# Fitting an antibody to ribosome-binding factor A

Ribosome-binding factor A helps the small subunit of the bacterial ribosome mature. The version targeted here came from the Bacteroidota/Chlorobiota group, and the binder was an antibody Fv.

Target sequence: MSIRTERIAGEIMKALAAPLKRIAEELSAGFITVTEVRVSPDLQTARIYISVFGGRVTPTDVLAHIEEEEAGRLRAQVARSIQLRYAPQLRFYVDDSLDRAQRINALLDSVRPADEAEQGEGGATGEDDA

Starting antibody: VH: DVQLQESGPSLVKPSQTLSLTCSVTGDSVTSNIWSWIRKFPGNRLEYMGYVLYDGDIYYNPSLKSRISITRDTSKNQYYLDLNSVTTEDTATYYCANLPLQYWGQGTLVTVSA VL: DIVLTQSPATLSVTPGNSVSLSCRASQSIDDMLHWYQQKSHESPRLLIKAASERMSGIPSRFSGSGSGTDFTLSINSVETEDFGMYFCQQVEKWPLTFGGGTKLEIK

Modelled complex:
Amino acid sequence: MSIRTERIAGEIMKALAAPLKRIAEELSAGFITVTEVRVSPDLQTARIYISVFGGRVTPTDVLAHIEEEEAGRLRAQVARSIQLRYAPQLRFYVDDSLDRAQRINALLDSVRPADEAEQGEGGATGEDDA
Amino acid sequence: DVQLQESGPSLVKPSQTLSLTCSVTGDSVTSNIWSWIRKFPGNRLEYMGYVLYDGDIYYNPSLKSRISITRDTSKNQYYLDLNSVTTEDTATYYCANLPLQYWGQGTLVTVSA
Amino acid sequence: DIVLTQSPATLSVTPGNSVSLSCRASQSIDDMLHWYQQKSHESPRLLIKAASERMSGIPSRFSGSGSGTDFTLSINSVETEDFGMYFCQQVEKWPLTFGGGTKLEIK
């Protein structure tokens, strides 16, 4: 990704923060976070990766709502904030990496009190490698 | 509707500069992303470069020492200059927008002594 | 540069039959691939954007699929107006590159 597309990706991320917060509230979807924006070198497409957690609707349902009901408005808002005459087409994707990390932490917490004595056995005896 | 038309010489001698004009009607040259593409004998296509609506320019690295793309907003035109041509630059040259939905008719430029 | 390999180089078909054209990328390009048609003495025409998004005005017999490195353009029930050259183009990484083309001709 070129320096130009990285700058545009950052501006898109900033521009989407407020409208995605509004959408999360309207859907009772909890928290929607943009985790990555990738802009194609022809500047025609921006791939927006979102994480959704803590709400009553699934990430897939949020994505469907955005694409069906919000995409045109979000594109227009992005175009105005980044001063491009023709904004990239926005395509939204679910990034479940945060949710996976939270599920792993929840599993570790559910087992951790019973297994704290075993915690050190999985590692070497304390030698650090650089 | 948007229309694009290439103009320029059909014959250029080796070592000279190939200069082409794309005239845009139905849209402003500042309202889109405008490209130069060429098609060699044998049907190989090469994306030469483009200019953004804010004036930033991107060139194919294979051409970057020889290529120049410029525009004139008052004439609603953009231009291709390709320096130091050889017979390997013989091709049909197209102007087009991105994502290459609107194309000119193409102009054959032959590089020959 | 990302190399796109199209196959077959030439495809002969009787009108009414269906065909598939292949484009393979030298590295993953997600779905950032476009398909173009170029008939004799005409400029290229964009058919499919982003692997599967058919452009407005393109007949529904054209469809695109694939992601990563393997992509297909399908033409159901080929009509005589469909004969010509077909090119794929990747738009994932600069410089933008094209495949070598597939010639679709009457059998």

The site combined helical Arg4 and Arg7, strand residues Thr45, Arg47 and Arg91, and loops spanning Ser40 to Gln44 and Gln83 to Tyr86. Numbering runs sequentially along each chain; antibody positions are labelled heavy or light, and unlabelled residues are the target's. All structures and effects below came from computational prediction of the interface, not from measurement.

## Heavy Ser31Asp and light Met32Leu

Placed in the starting antibody, these substitutions favorably shifted predicted binding. Heavy Ser31 had only grazed Arg85 and Tyr86, whereas aspartate made a backbone hydrogen bond to Arg85 and brought complementary charge. Light position 32 kept its packing on Thr45 and added Arg47. Either change could have helped, and the variant became the current lead.

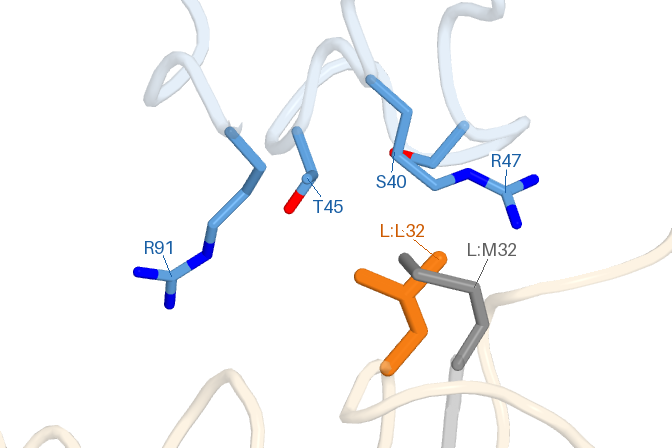
Light Met32Leu near Thr45 and Arg47, with the old side chain gray, the new one orange and target residues blue. Only one of the repeated predictions is pictured each time, with dashes for its possible hydrogen bonds; some don't hold up in repeat predictions, and the text doesn't count them.

## Heavy Asp27Glu and light Asp30Arg

Engineered into the current lead, this pair greatly loosened predicted binding. Heavy Asp27 had formed a salt bridge with Arg85, and light Asp30 a hydrogen bond with Tyr93. The variant could not be placed reliably, so its contacts were unknown, but a positive charge near Arg38 and Arg47 may have been repelled.

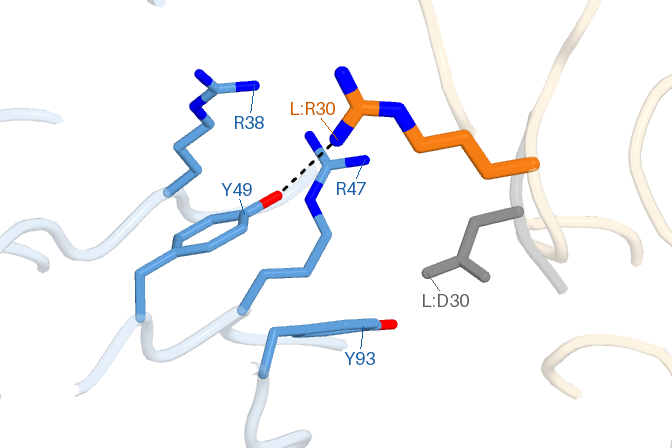
Light Asp30Arg with Arg38, Arg47 and Tyr93.

## Heavy Asp27Glu, Tyr58Glu and Leu98Ile, and light Val91Thr

With these substitutions, predicted recognition improved greatly, giving a new lead. Heavy Ile98 added Gln44 to the existing packing on Asp42, and light Thr91 stayed against Asp42. Yet heavy position 27 lost its Arg85 salt bridge, and heavy position 58 gave up hydrogen bonding and packing with Ser2. The contacts did not explain the gain, though extra negative charge near Arg4 may have contributed.

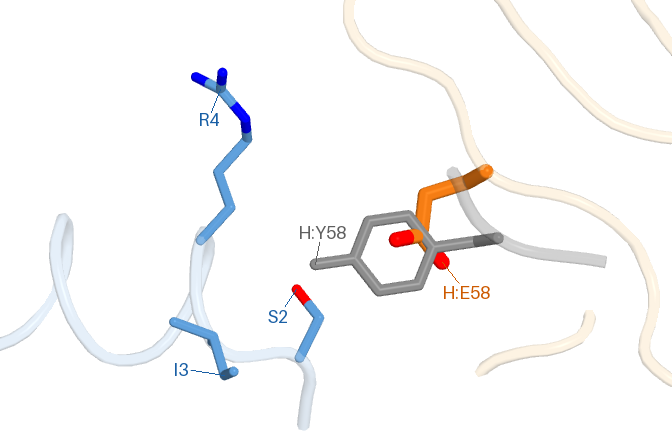
Heavy Tyr58Glu beside Ser2 and Arg4.

## Heavy Glu58Tyr and light Leu32Met

This double reversion was expected to bind far more weakly than the current lead. Heavy position 58 touched the target only lightly with either side chain, and light Met32 added Arg47 to the Thr45 packing. These contacts offered little explanation; lost charge or methionine's greater flexibility may have mattered.

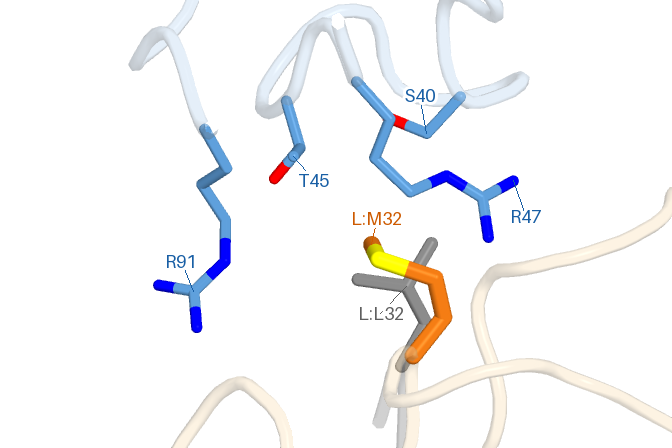
Light Leu32Met beside Thr45 and Arg47.

## Heavy Leu52Phe and light Leu32Met

The bottom line here was much poorer predicted binding. Heavy Phe52 packed on Arg4 and Leu43, as leucine had, and light Met32 again reached Arg47. Methionine was common to both setbacks, which hinted at a preference for leucine without clearing the bulkier ring.

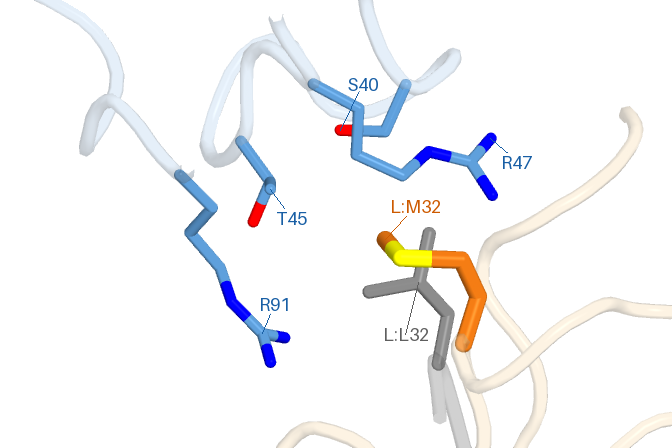
Light Leu32Met with Ser40, Thr45, Arg47 and Arg91.

## Heavy Ile33Glu and Leu52Ile

These substitutions shifted predicted binding favorably and were carried forward. Heavy position 33 left Leu43 to pack on Leu84 and hydrogen-bond to the Arg85 backbone, something isoleucine's side chain cannot do. Heavy Ile52 kept Arg4 but released Leu43.

Nearby, heavy Glu27 took over the Arg85 salt bridge from heavy Asp31, heavy Asn32 packed on Arg85, and heavy Tyr50 hydrogen-bonded to Arg4. The benefit may have come from this wider rearrangement.

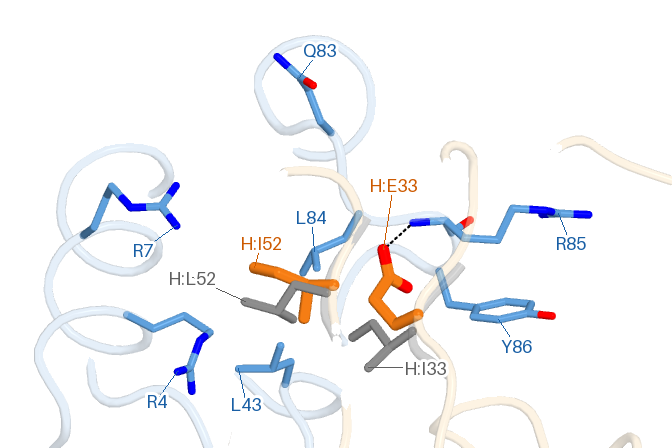
Heavy Ile33Glu and Leu52Ile near Arg4, Leu43, Leu84 and Arg85, with the old binder overlaid on the new pose.

## Heavy Asp31Asn and Ile98Thr

Introduced into the current lead, this pair sharply loosened modelled binding. Heavy position 31 still only brushed Arg85, now without a charge. The smaller, polar heavy Thr98 exchanged packing on Asp42 and Leu43 for Gln44. Heavy Glu27, Asn32 and Glu33 also lost contacts with Leu84 or Arg85, suggesting a weakened hold on that loop.

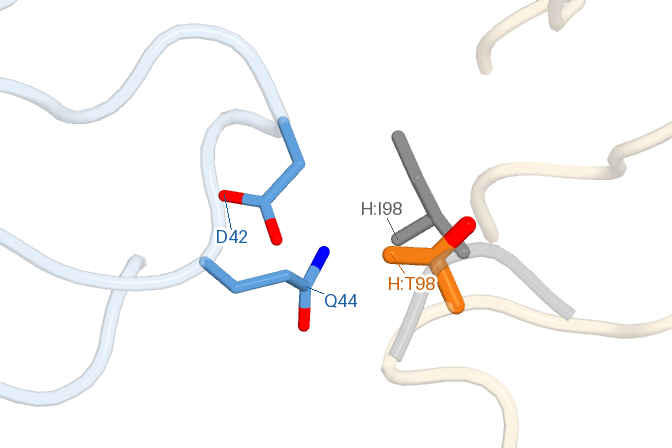
Heavy Ile98Thr near Asp42 and Gln44, with the old binder overlaid on the new pose.

## Heavy Asp31Gly, Asn32Asp and Ile52Tyr, and light Leu32Met

Predicted recognition deteriorated greatly with this set. Heavy Gly31 gained a backbone hydrogen bond to Arg85, heavy Tyr52 added Leu43, and light Met32 added Arg47. However, heavy Asp32 kept none of asparagine's hold on Arg85 and Tyr86, and heavy Glu33 let go of that loop as the pose shifted. Negative charge alone was apparently no guarantee of a fit.

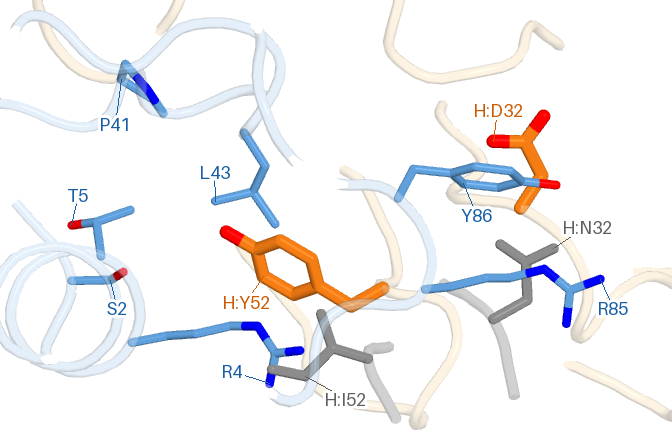
Heavy Ile52Tyr and Asn32Asp with Arg4, Leu43, Arg85 and Tyr86.

## Heavy Ile57Leu and Asn97Gly, and light Leu32Thr and Leu96Phe

This variant was expected to bind far more weakly. In the current lead, heavy Ile57 made a backbone hydrogen bond to Arg4, heavy Asn97 hydrogen-bonded to Tyr86, light Leu32 packed on Thr45, and light Leu96 covered Pro41 and Asp42. No trustworthy pose emerged, leaving the missing amide or crowding by phenylalanine as guesses.

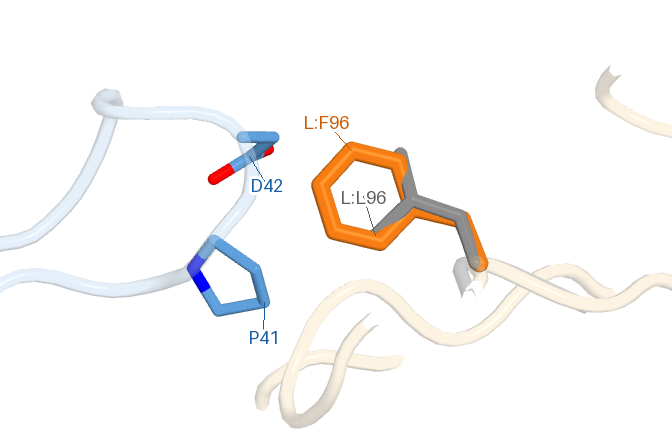
Light Leu96Phe near Pro41 and Asp42, with the variant overlaid on the earlier pose.

## Heavy Ile52Met and Tyr102Pro

The verdict was much poorer predicted binding. Heavy Met52 added Leu43 to its Arg4 packing, while heavy Pro102 lost tyrosine's faint touch on Tyr86 and may have constrained the backbone. Heavy Glu27 and Asn32 lost contacts with Arg85, and heavy Glu33 with Leu84.

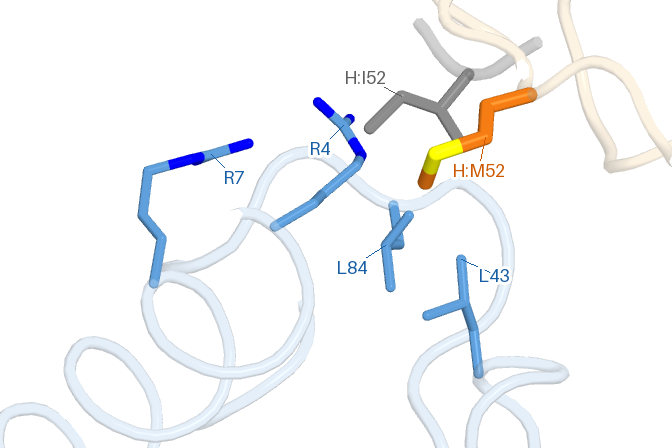
Heavy Ile52Met among Arg4, Arg7, Leu43 and Leu84.

## Heavy Asp56Gln and Tyr102Ile

These substitutions caused a large unfavorable shift in predicted binding. Heavy Gln56 replaced the Arg4 salt bridge with packing and a hydrogen bond, probably a poor trade against a charged partner. Heavy Ile102 lost touch with Tyr86, the pose moved, and the same Leu84 and Arg85 contacts disappeared.

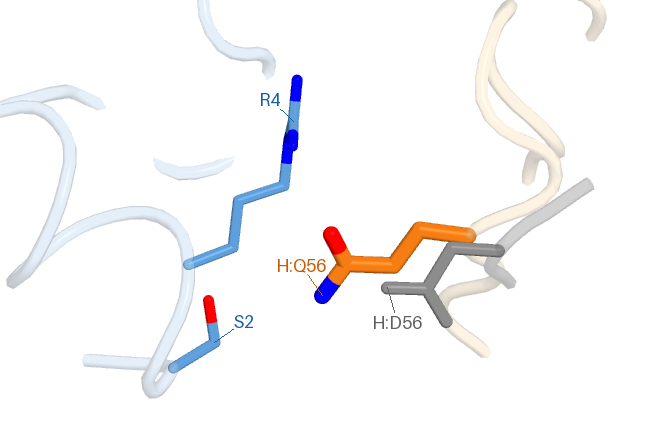
Heavy Asp56Gln near Ser2 and Arg4, with the old binder overlaid on the new pose.

## Heavy Glu33Phe and Tyr53His, and light Asp30Ile and Thr91Arg

Together, these greatly loosened modelled binding. Heavy Phe33 abandoned Leu84 and the Arg85 backbone for Leu43. Heavy His53 packed on Leu84 and Arg85 but lost tyrosine's hydrogen bond to Arg7. Light Ile30 merely packed on Arg47, where aspartate had formed salt bridges with Arg47 and Arg91. Light Arg91 gained an Asp42 salt bridge and a Thr45 hydrogen bond, apparently too little compensation.

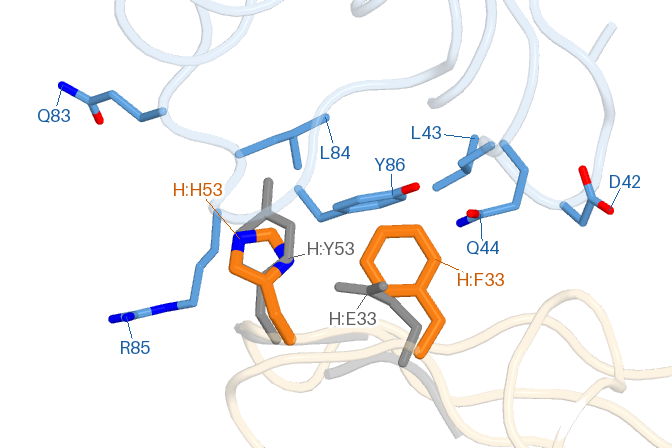
Heavy Glu33Phe and Tyr53His near Leu43, Leu84 and Arg85, with the old binder overlaid on the new pose.

## Heavy Asn32Gly, Glu33Leu and Ile57Ala, and light Thr91Leu

Predicted recognition deteriorated with this combination. Heavy Gly32 lost Arg85 and Tyr86, heavy Leu33 turned from Leu84 and Arg85 to Leu43, and heavy Ala57 lost the backbone hydrogen bond to Arg4. Light Leu91 still packed on Asp42, so the cost probably lay in the heavy chain.

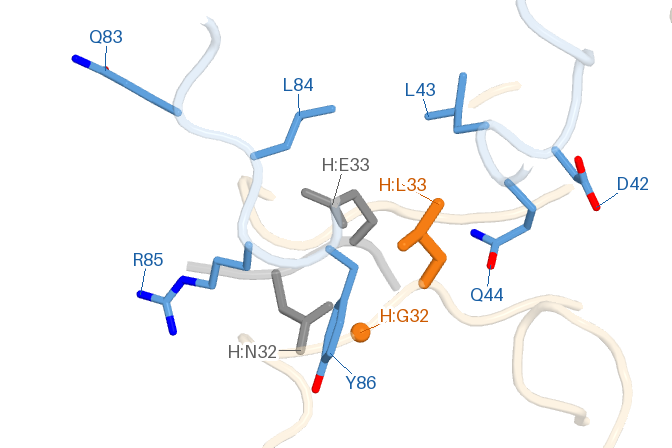
Heavy Glu33Leu and Asn32Gly with Leu43, Leu84, Arg85 and Tyr86.

## Heavy Tyr50Gln and Asp56Leu

This variant was expected to bind much more weakly. Heavy Gln50 preserved the hydrogen bond to the Pro41 backbone but lost tyrosine's contacts with Arg4 and Leu43. Heavy Leu56 could pack on Arg4 but not pair with its charge. The pose shifted, plausibly because both changes undermined the same anchor.

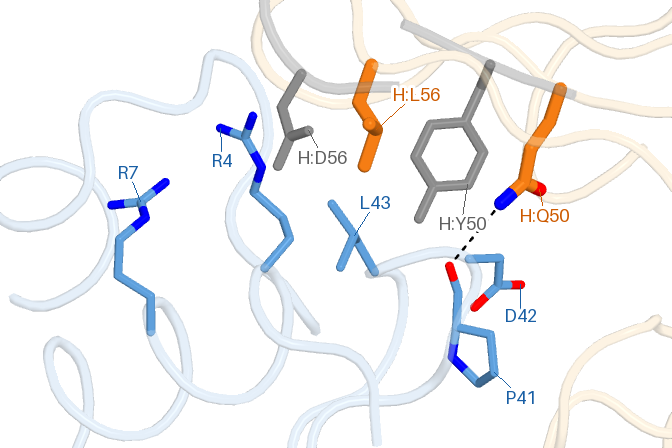
Heavy Tyr50Gln and Asp56Leu near Arg4, Pro41 and Leu43.

## Heavy Ile98Thr and light Asp30Met

The upshot was poorer predicted binding. Heavy Thr98 again traded Asp42 and Leu43 for Gln44, while light Met30 replaced salt bridges to Arg47 and Arg91 with packing on Arg47. Both the lost hydrophobic bulk and the lost charge could have contributed.

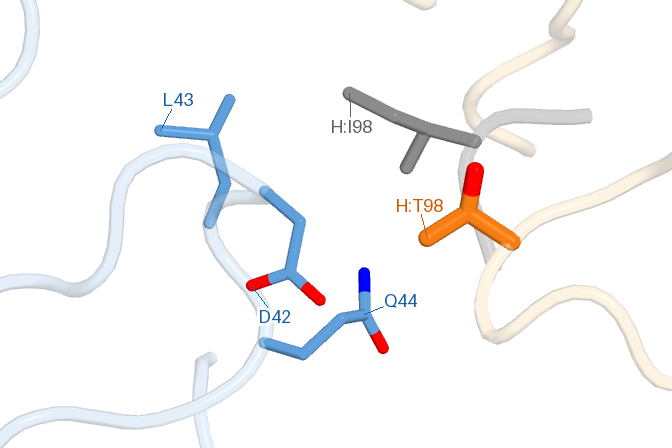
Heavy Ile98Thr beside Asp42, Leu43 and Gln44.

## Heavy Tyr53Phe and Ile57Met, and light Thr91Phe and Lys93Tyr

This set shifted predicted binding very unfavorably. Lacking a hydroxyl, heavy Phe53 lost the Arg7 hydrogen bond and kept only Leu84. Heavy Met57 lost Arg4, light Phe91 moved from Asp42 to Ser40, and light position 93 remained peripheral. New salt bridges elsewhere in the altered pose apparently could not offset the losses.

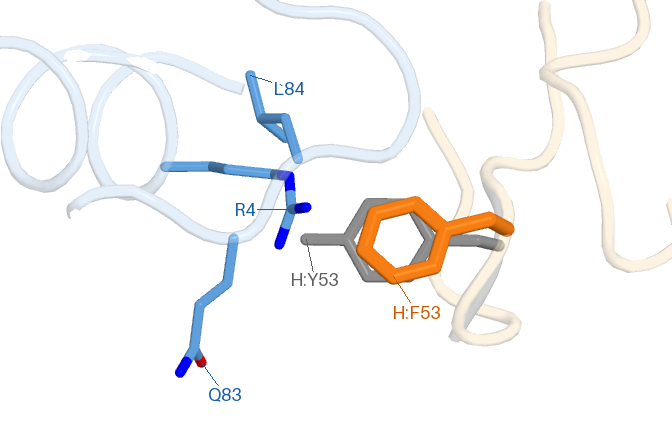
Heavy Tyr53Phe near Gln83 and Leu84, with the old binder overlaid on the new pose.

## What the target wants

The best design, predicted to bind far better than the start, carried heavy Asp27Glu, Ser31Asp, Ile33Glu, Leu52Ile, Tyr58Glu and Leu98Ile, plus light Met32Leu and Val91Thr.

Final antibody: VH: DVQLQESGPSLVKPSQTLSLTCSVTGESVTDNEWSWIRKFPGNRLEYMGYVIYDGDIEYNPSLKSRISITRDTSKNQYYLDLNSVTTEDTATYYCANIPLQYWGQGTLVTVSA VL: DIVLTQSPATLSVTPGNSVSLSCRASQSIDDLLHWYQQKSHESPRLLIKAASERMSGIPSRFSGSGSGTDFTLSINSVETEDFGMYFCQQTEKWPLTFGGGTKLEIK

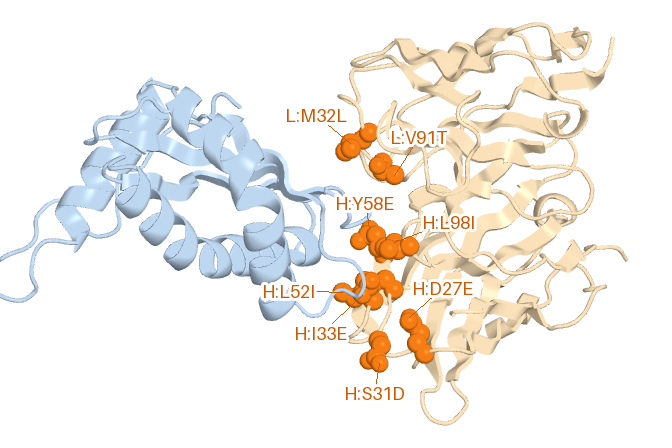
The final complex, with the target pale blue, the binder pale orange and side chains that differ from the start as orange spheres.

Although no substitution was tested alone, the predictions favored acidic side chains facing the arginines: heavy Asp56 and Glu58 at Arg4, heavy Asp54 at Arg7, heavy Glu27 at Arg85, and light Asp30, Asp31 and Glu92 around Arg47 and Arg91.

They also favored hydrogen-bonding groups on the Gln83 to Tyr86 loop, from heavy Asn32, Glu33 and Asn97, and tyrosines at heavy positions 50 and 53 that both packed and hydrogen-bonded. Elsewhere, medium-sized side chains suited the models: heavy Ile52 against Arg4, and heavy Ile98 with light Leu32, Thr91 and Leu96 along Pro41 to Thr45.

The predictions argued against removing the charge at heavy 56 or light 30, enlarging heavy 52 or light 91, restoring methionine at light 32, or giving up the hold on Leu84 and Arg85 for new contacts elsewhere.